# A nanobody against a STAS domain-containing protein

The target is a STAS domain-containing protein from Betaproteobacteria.

Target sequence: MEINQDKWSFSGDYTFNEIPIHIEQLNQTSIDNPIILDFTKLKNIDTSLLSFIFEIKRKANLSNQSVKLSKIPKNLINLASLYGVEKYLK

Starting nanobody, numbered sequentially along the chain: QVQLVESGGGLVQAGGSLRLSCAASGFTFSVWRMEWYRQAPGKEREGVAWILAFGHGTRYADSVKGRFTISRDNAKNTVYLQMNSLKPEDTAVYYCNVVRLDSNMENVRYWGQGTQVTVSA

Co-folded model of the target and the binder:
Amino acid sequence: MEINQDKWSFSGDYTFNEIPIHIEQLNQTSIDNPIILDFTKLKNIDTSLLSFIFEIKRKANLSNQSVKLSKIPKNLINLASLYGVEKYLK
Amino acid sequence: QVQLVESGGGLVQAGGSLRLSCAASGFTFSVWRMEWYRQAPGKEREGVAWILAFGHGTRYADSVKGRFTISRDNAKNTVYLQMNSLKPEDTAVYYCNVVRLDSNMENVRYWGQGTQVTVSA
């Protein structure tokens, strides 16, 4: 993902094969201000994107920072609804 | 109601192995991060291992790397800790926990009751 201060841009595929790289990037990233996750350029996704979003929210909560989601694609909403966690994509 | 029930603790000689289990209920198990912590007498509770939602990744405390393995079975709503090459220093009560979001979108931890592991010299 591309991080530009408060805007975290998600482009391309966020599936099982990519998640270790993104988790490592998150582990090395400080969240010192409110952030916006922008999904405008997403391509293929699976449950690994849900897992990753929840890891971002967990880390931001440790620093008392808010996380907003922008341009959430319908297939991500449908995936979250399948697992009963759609309400956490607010 | 979230419930986490650990099992598999006991007495074992140094160099031995144990496998801990944590049965979860009352929430959608697969979508939440699961963790193992431990607390030795007179010490603070410390993280041991954690596993991401769906099993997409694991991490370990330095003191247990290469000896302990965390895993999950999402069909059985169970998280495991395989503990090999046990040392007396591993003696502790072992707890599983889940970190979820509450209705205010804040982190909340739910703990099990713990299972005792005792490693004799």

Every structure and outcome here is a computed prediction, not a laboratory measurement.

## The CDR3 and CDR2 loops

Round 1. What does N107E, in the binder's CDR3, do to the starting design?

Prediction: It is computed to be unfavorable. N107 lies against target R58 and N61 and hydrogen-bonds to the R58 backbone. Glutamate cannot donate such a bond, a possible cause, though its modelled pose is too uncertain to tell.

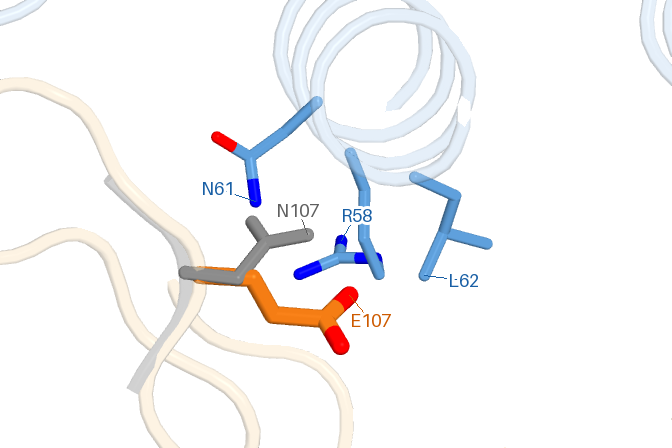
N107E near target R58, N61 and L62, with the old side chain gray, the new one orange and target residues blue. The close-ups each come from a single predicted structure, whose polar contacts are dashed; the text goes by what most predictions agree on, which may be fewer bonds.

Round 2. How does R100W, also in CDR3, fare?

Prediction: It comes out behind. R100 only grazes target Y88, and the bulky tryptophan yields no reliable placement, so contacts cannot explain the result.

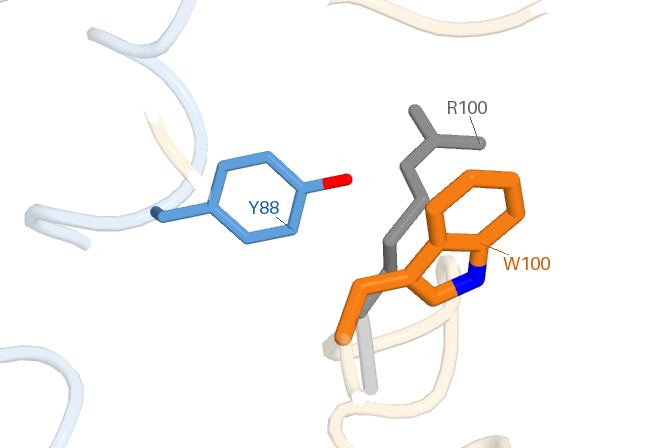
R100W beside target Y88.

Round 3. What follows from A53D in CDR2?

Prediction: A large loss. The methyl group of A53 rests on target S51, while the aspartate variant has no trustworthy pose. Burying a charge here may be costly.

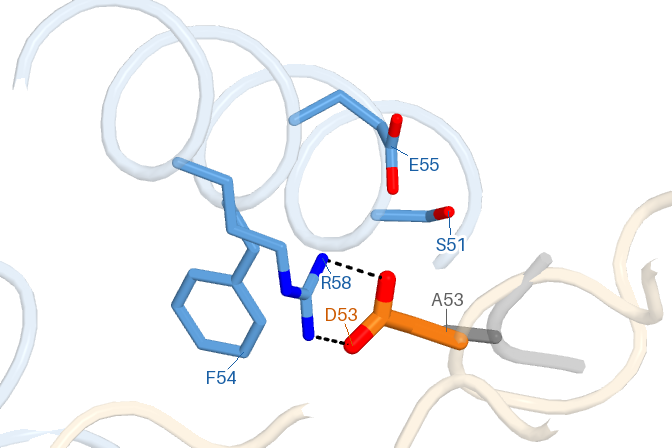
A53D with target S51, F54, E55 and R58.

Round 4. Does removing a CDR3 charge with E106Q matter?

Prediction: It is a gain, and E106Q enters the working design. Both side chains merely brush target N61. Far off in CDR1, binder T28 gains contact with target Y83 and a hydrogen bond to its backbone, but nothing local accounts for the improvement.

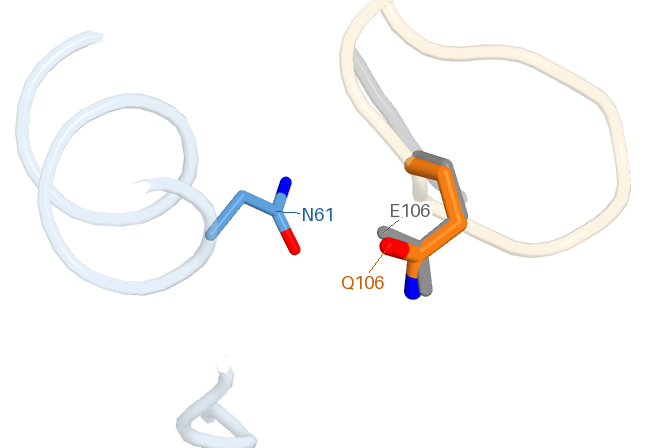
E106Q next to target N61.

## Across the three loops

Round 5. What happens when L52I moves a side-chain branch in CDR2?

Prediction: The substitution is favorable and is carried forward. Isoleucine keeps leucine's contacts with target I23 and E55 and adds S51, suggesting a closer fit. Binder R59 gains a hydrogen bond to target N27, while binder T28 and H56 let go of target Y83 and F16, respectively.

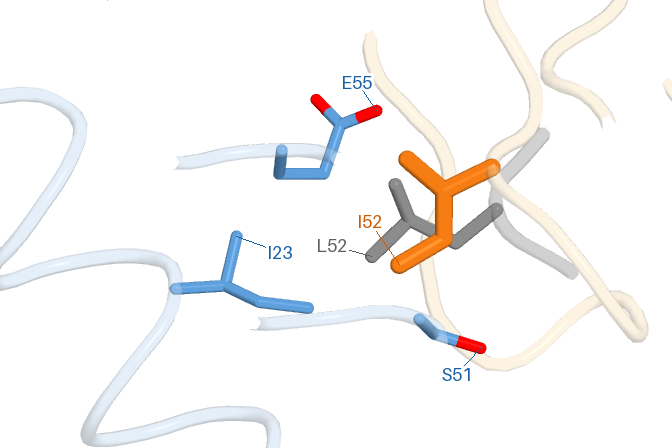
L52I among target I23, S51 and E55.

Round 6. How does V99D, which puts an acid into CDR3, compare?

Prediction: It comes out ahead and joins the working design. Valine lies against target R58, whereas aspartate hardly reaches it in this model, though their opposite charges may still attract. Binder W32 and L101 gain contact with target F54, and a hydrogen bond to target Y88 passes from binder L101 to R100. The bond from binder R59 to target N27 disappears.

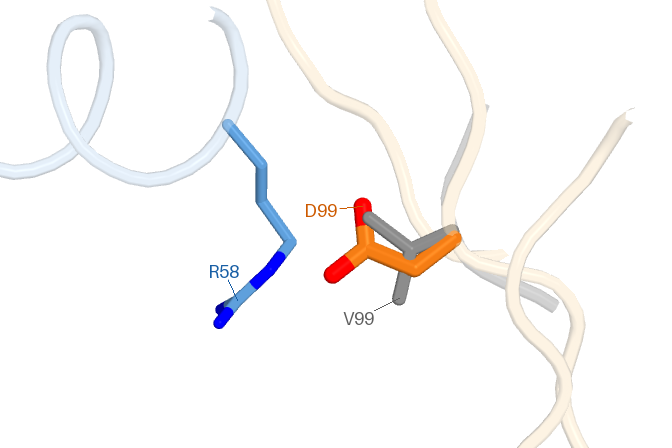
V99D facing target R58.

Round 7. What is the effect of A53P in CDR2?

Prediction: It is expected to impair binding severely. Proline still meets target S51, but the pose shifts, and binder V31 leaves target Y83 and V85 for target F54. The rigid ring may force an awkward loop shape.

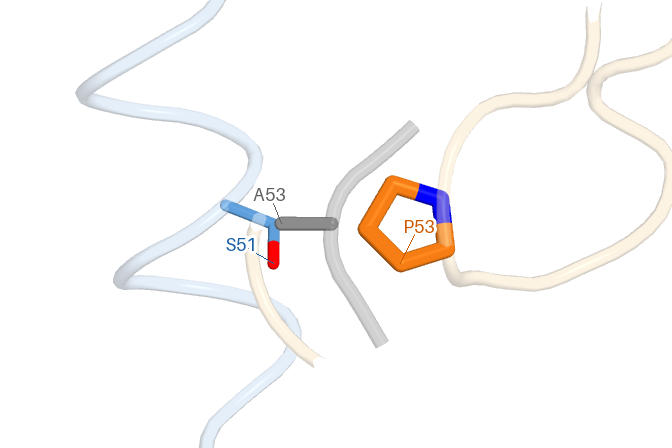
A53P at target S51.

Round 8. What about trimming a methyl group in CDR1 with T28S?

Prediction: There is no appreciable change, so threonine stays. Serine hydrogen-bonds to the backbone of target Y83, which threonine only skims at this stage. An extra modelled bond evidently need not improve a design.

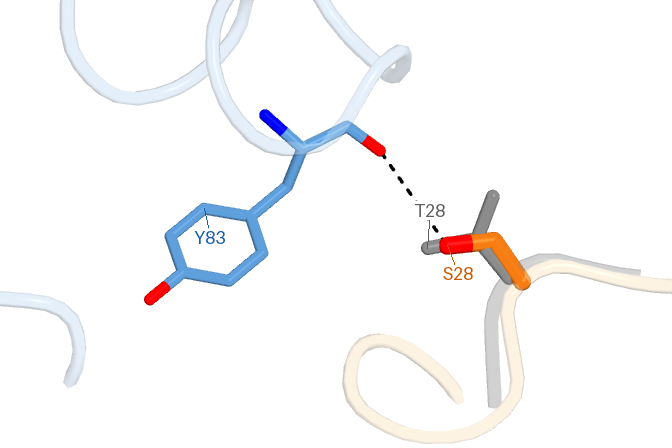
T28S beside target Y83.

## CDR3 along target R58, N61 and Y88

Round 9. How does N107T change things?

Prediction: It falls far behind. Like asparagine, threonine contacts target R58 and hydrogen-bonds to N61, and it adds a bond to N61 through its backbone. However, binder W32 and L101 lose target F54, and binder R100 loses its bond to target Y88. The branched residue may secure its own contacts at the expense of the loop's wider fit.

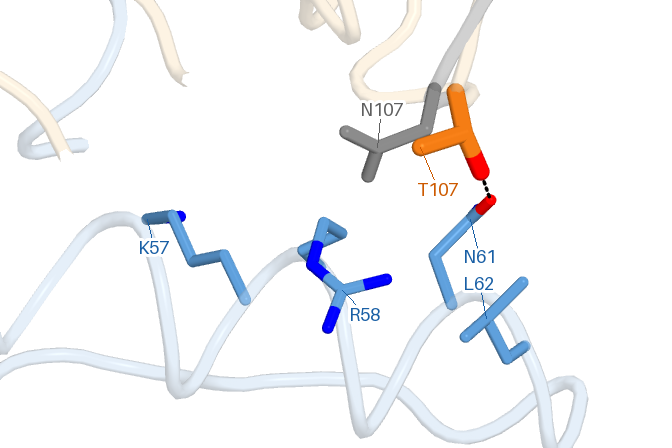
N107T with target K57, R58, N61 and L62.

Round 10. What does L101P do in the middle of CDR3?

Prediction: It is computed to be strongly unfavorable. Leucine spans target F54 and Y88, while proline reaches only Y88. Binder M105 and N107 lose hydrogen bonds to target N61, although Q106 gains one. Proline probably both shrinks the hydrophobic contact and distorts the loop.

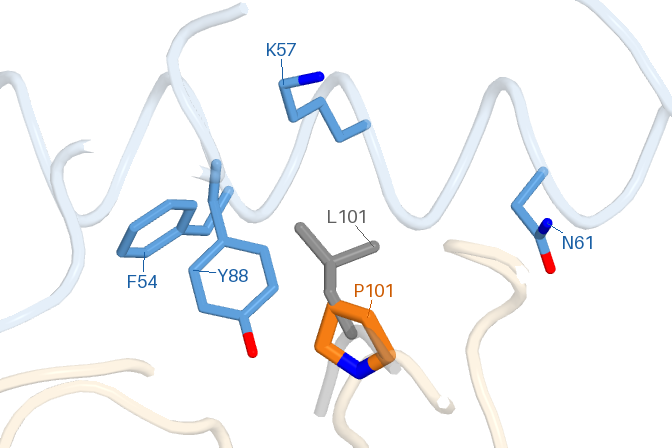
L101P among target F54, K57, N61 and Y88.

Round 11. Where does the neutral amide of D99Q leave the design?

Prediction: Behind the working design. Glutamine makes fuller contact with target R58 than aspartate does, and binder N107 gains a bond to the R58 backbone, but binder L101 loses target F54. Closer contact apparently does not make up for giving up a short, negative side chain.

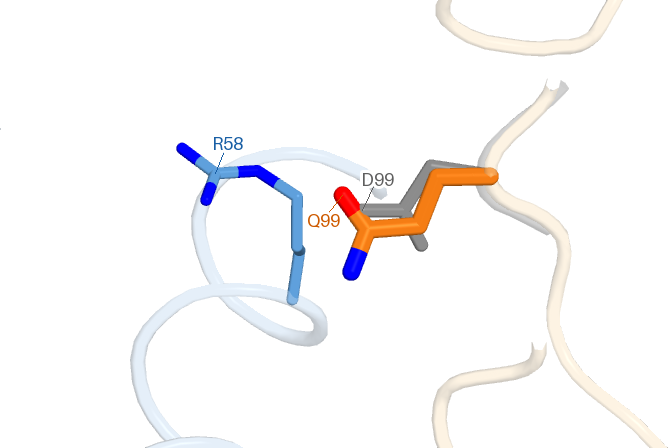
D99Q facing target R58.

## CDR2 along target F16, I23 and S51

Round 12. What comes of an aromatic ring, I52F?

Prediction: The designs are about level, and isoleucine is retained. At this stage I52 contacts target S51 and E55, whereas phenylalanine meets I23 and E55. Binder A53 loses target S51, and binder F54 gains target F16. The site seems able to accommodate more than one hydrophobic shape.

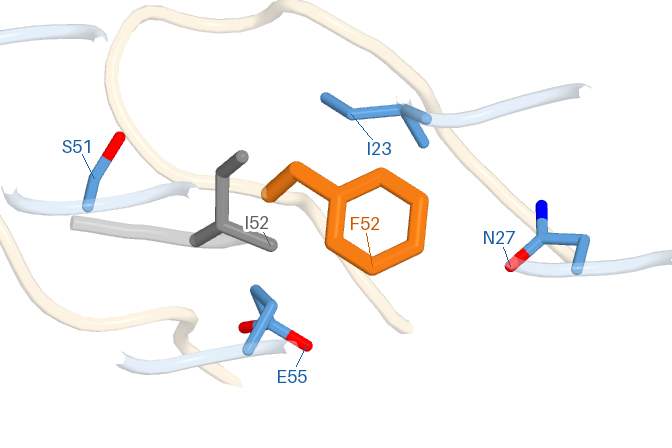
I52F with target I23, N27, S51 and E55.

Round 13. How does the larger side chain of A53I fare?

Prediction: It is expected to improve binding and becomes part of the working design. Where alanine touches only target S51, isoleucine reaches F16, I19, I23 and S48. It plausibly fills a largely hydrophobic patch that alanine leaves open. Binder V31 also trades target Y83 and V85 for L50 and a backbone hydrogen bond to S51, while binder T28 bonds to the target Y83 backbone.

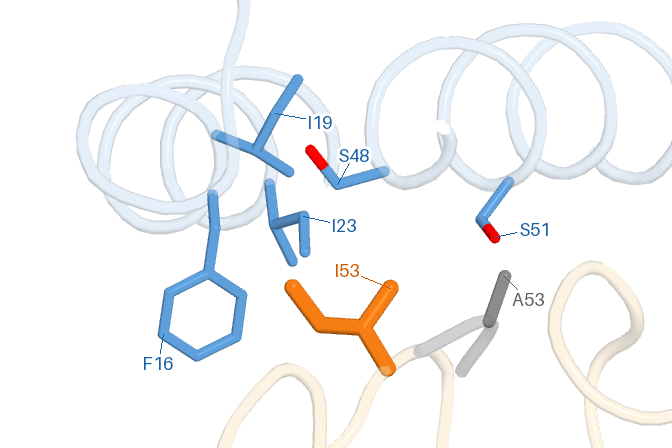
A53I with target F16, I19, I23, S48 and S51, the old binder laid onto the new pose.

Round 14. What if I53N puts a polar residue of similar size there?

Prediction: The loss is large. Asparagine hydrogen-bonds to target S51 but gives up isoleucine's contacts with F16, I19, I23 and S48. Together with the aspartate result, this suggests that polar groups are poor substitutes for hydrophobic bulk here.

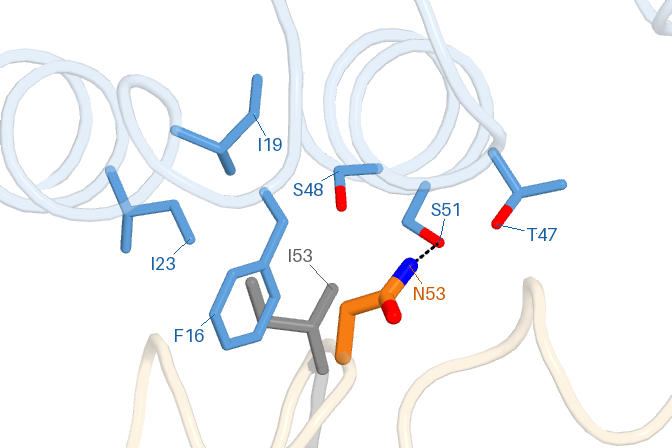
I53N with target F16, I19, I23, T47, S48 and S51.

## CDR3 around target R58

Round 15. Does lengthening the acid with D99E make a difference?

Prediction: It is unfavorable. In the current working design, D99 forms a salt bridge with target R58, and glutamate forms one too, so the contacts do not explain the loss. The longer, more flexible chain may cost more to hold in place.

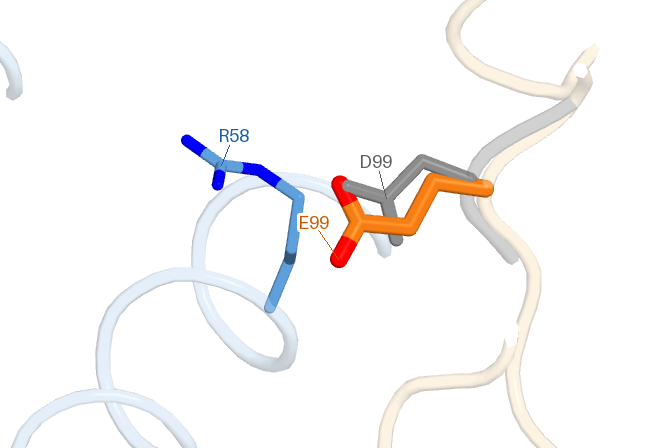
D99E facing target R58.

Round 16. What does lengthening the amide with N107Q do?

Prediction: It is expected to impair binding sharply. N107 hydrogen-bonds to target N61 and the R58 backbone, whereas glutamine only grazes R58, N61 and L62. Binder I52, I53 and L101 also lose target I23, S48 and Y88, respectively. With glutamate and threonine also behind, the site appears to need asparagine's particular reach and shape.

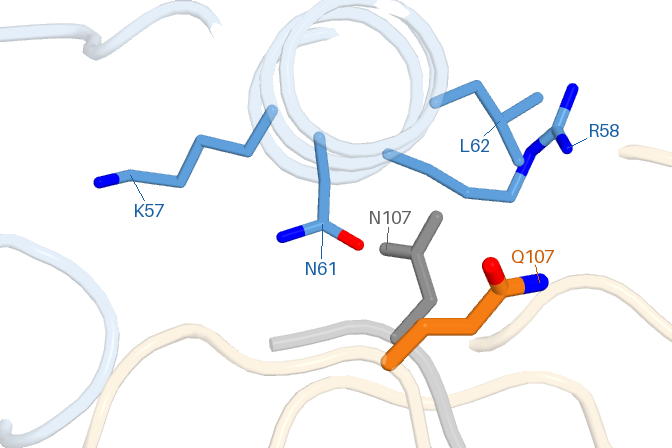
N107Q with target K57, R58, N61 and L62.

## The whole interface

The best design carries L52I/A53I/V99D/E106Q. It comes out far ahead of the start in the prediction, with a confidently modelled interface.

Final sequence: QVQLVESGGGLVQAGGSLRLSCAASGFTFSVWRMEWYRQAPGKEREGVAWIIIFGHGTRYADSVKGRFTISRDNAKNTVYLQMNSLKPEDTAVYYCNVDRLDSNMQNVRYWGQGTQVTVSA

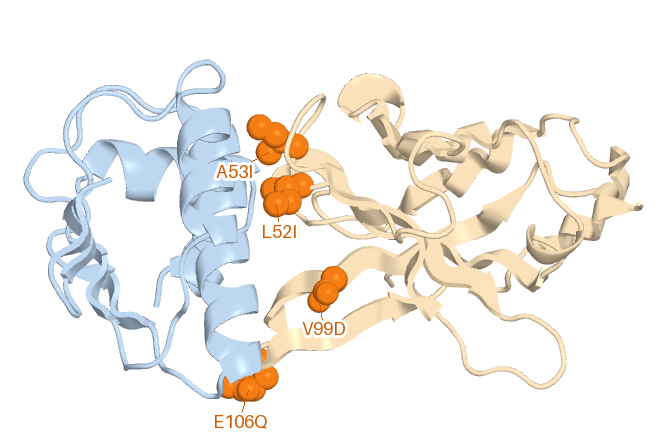
The final complex, with the target pale blue, the binder pale orange and side chains that differ from the start as orange spheres.

What does this target want from a binder? In CDR2, the predictions favor hydrophobic side chains: isoleucine at 53 against target F16, I19 and I23, and isoleucine or phenylalanine at 52 against target I23 and E55.

Around target R58, they favor short polar side chains: aspartate at binder 99 for a salt bridge, and asparagine at 107 for hydrogen bonds to target N61 and the R58 backbone. They also prefer glutamine to glutamate at 106, for no clear reason.

Target Y88 is met by binder W32, R100, L101 and M105, and the predictions support keeping the arginine and leucine. Binder V31 on target L50 and F54, and the salt bridge from binder R33 to target E55, also contribute to the modelled interface, though these positions, like W32 and M105, go untested. Position 28 accepts threonine or serine.

The predictions disfavor proline at binder 53 or 101, polar or charged residues at 53, tryptophan at 100, longer side chains at 99 or 107, and threonine at 107. A new hydrogen bond is a poor bargain when it costs hydrophobic contact.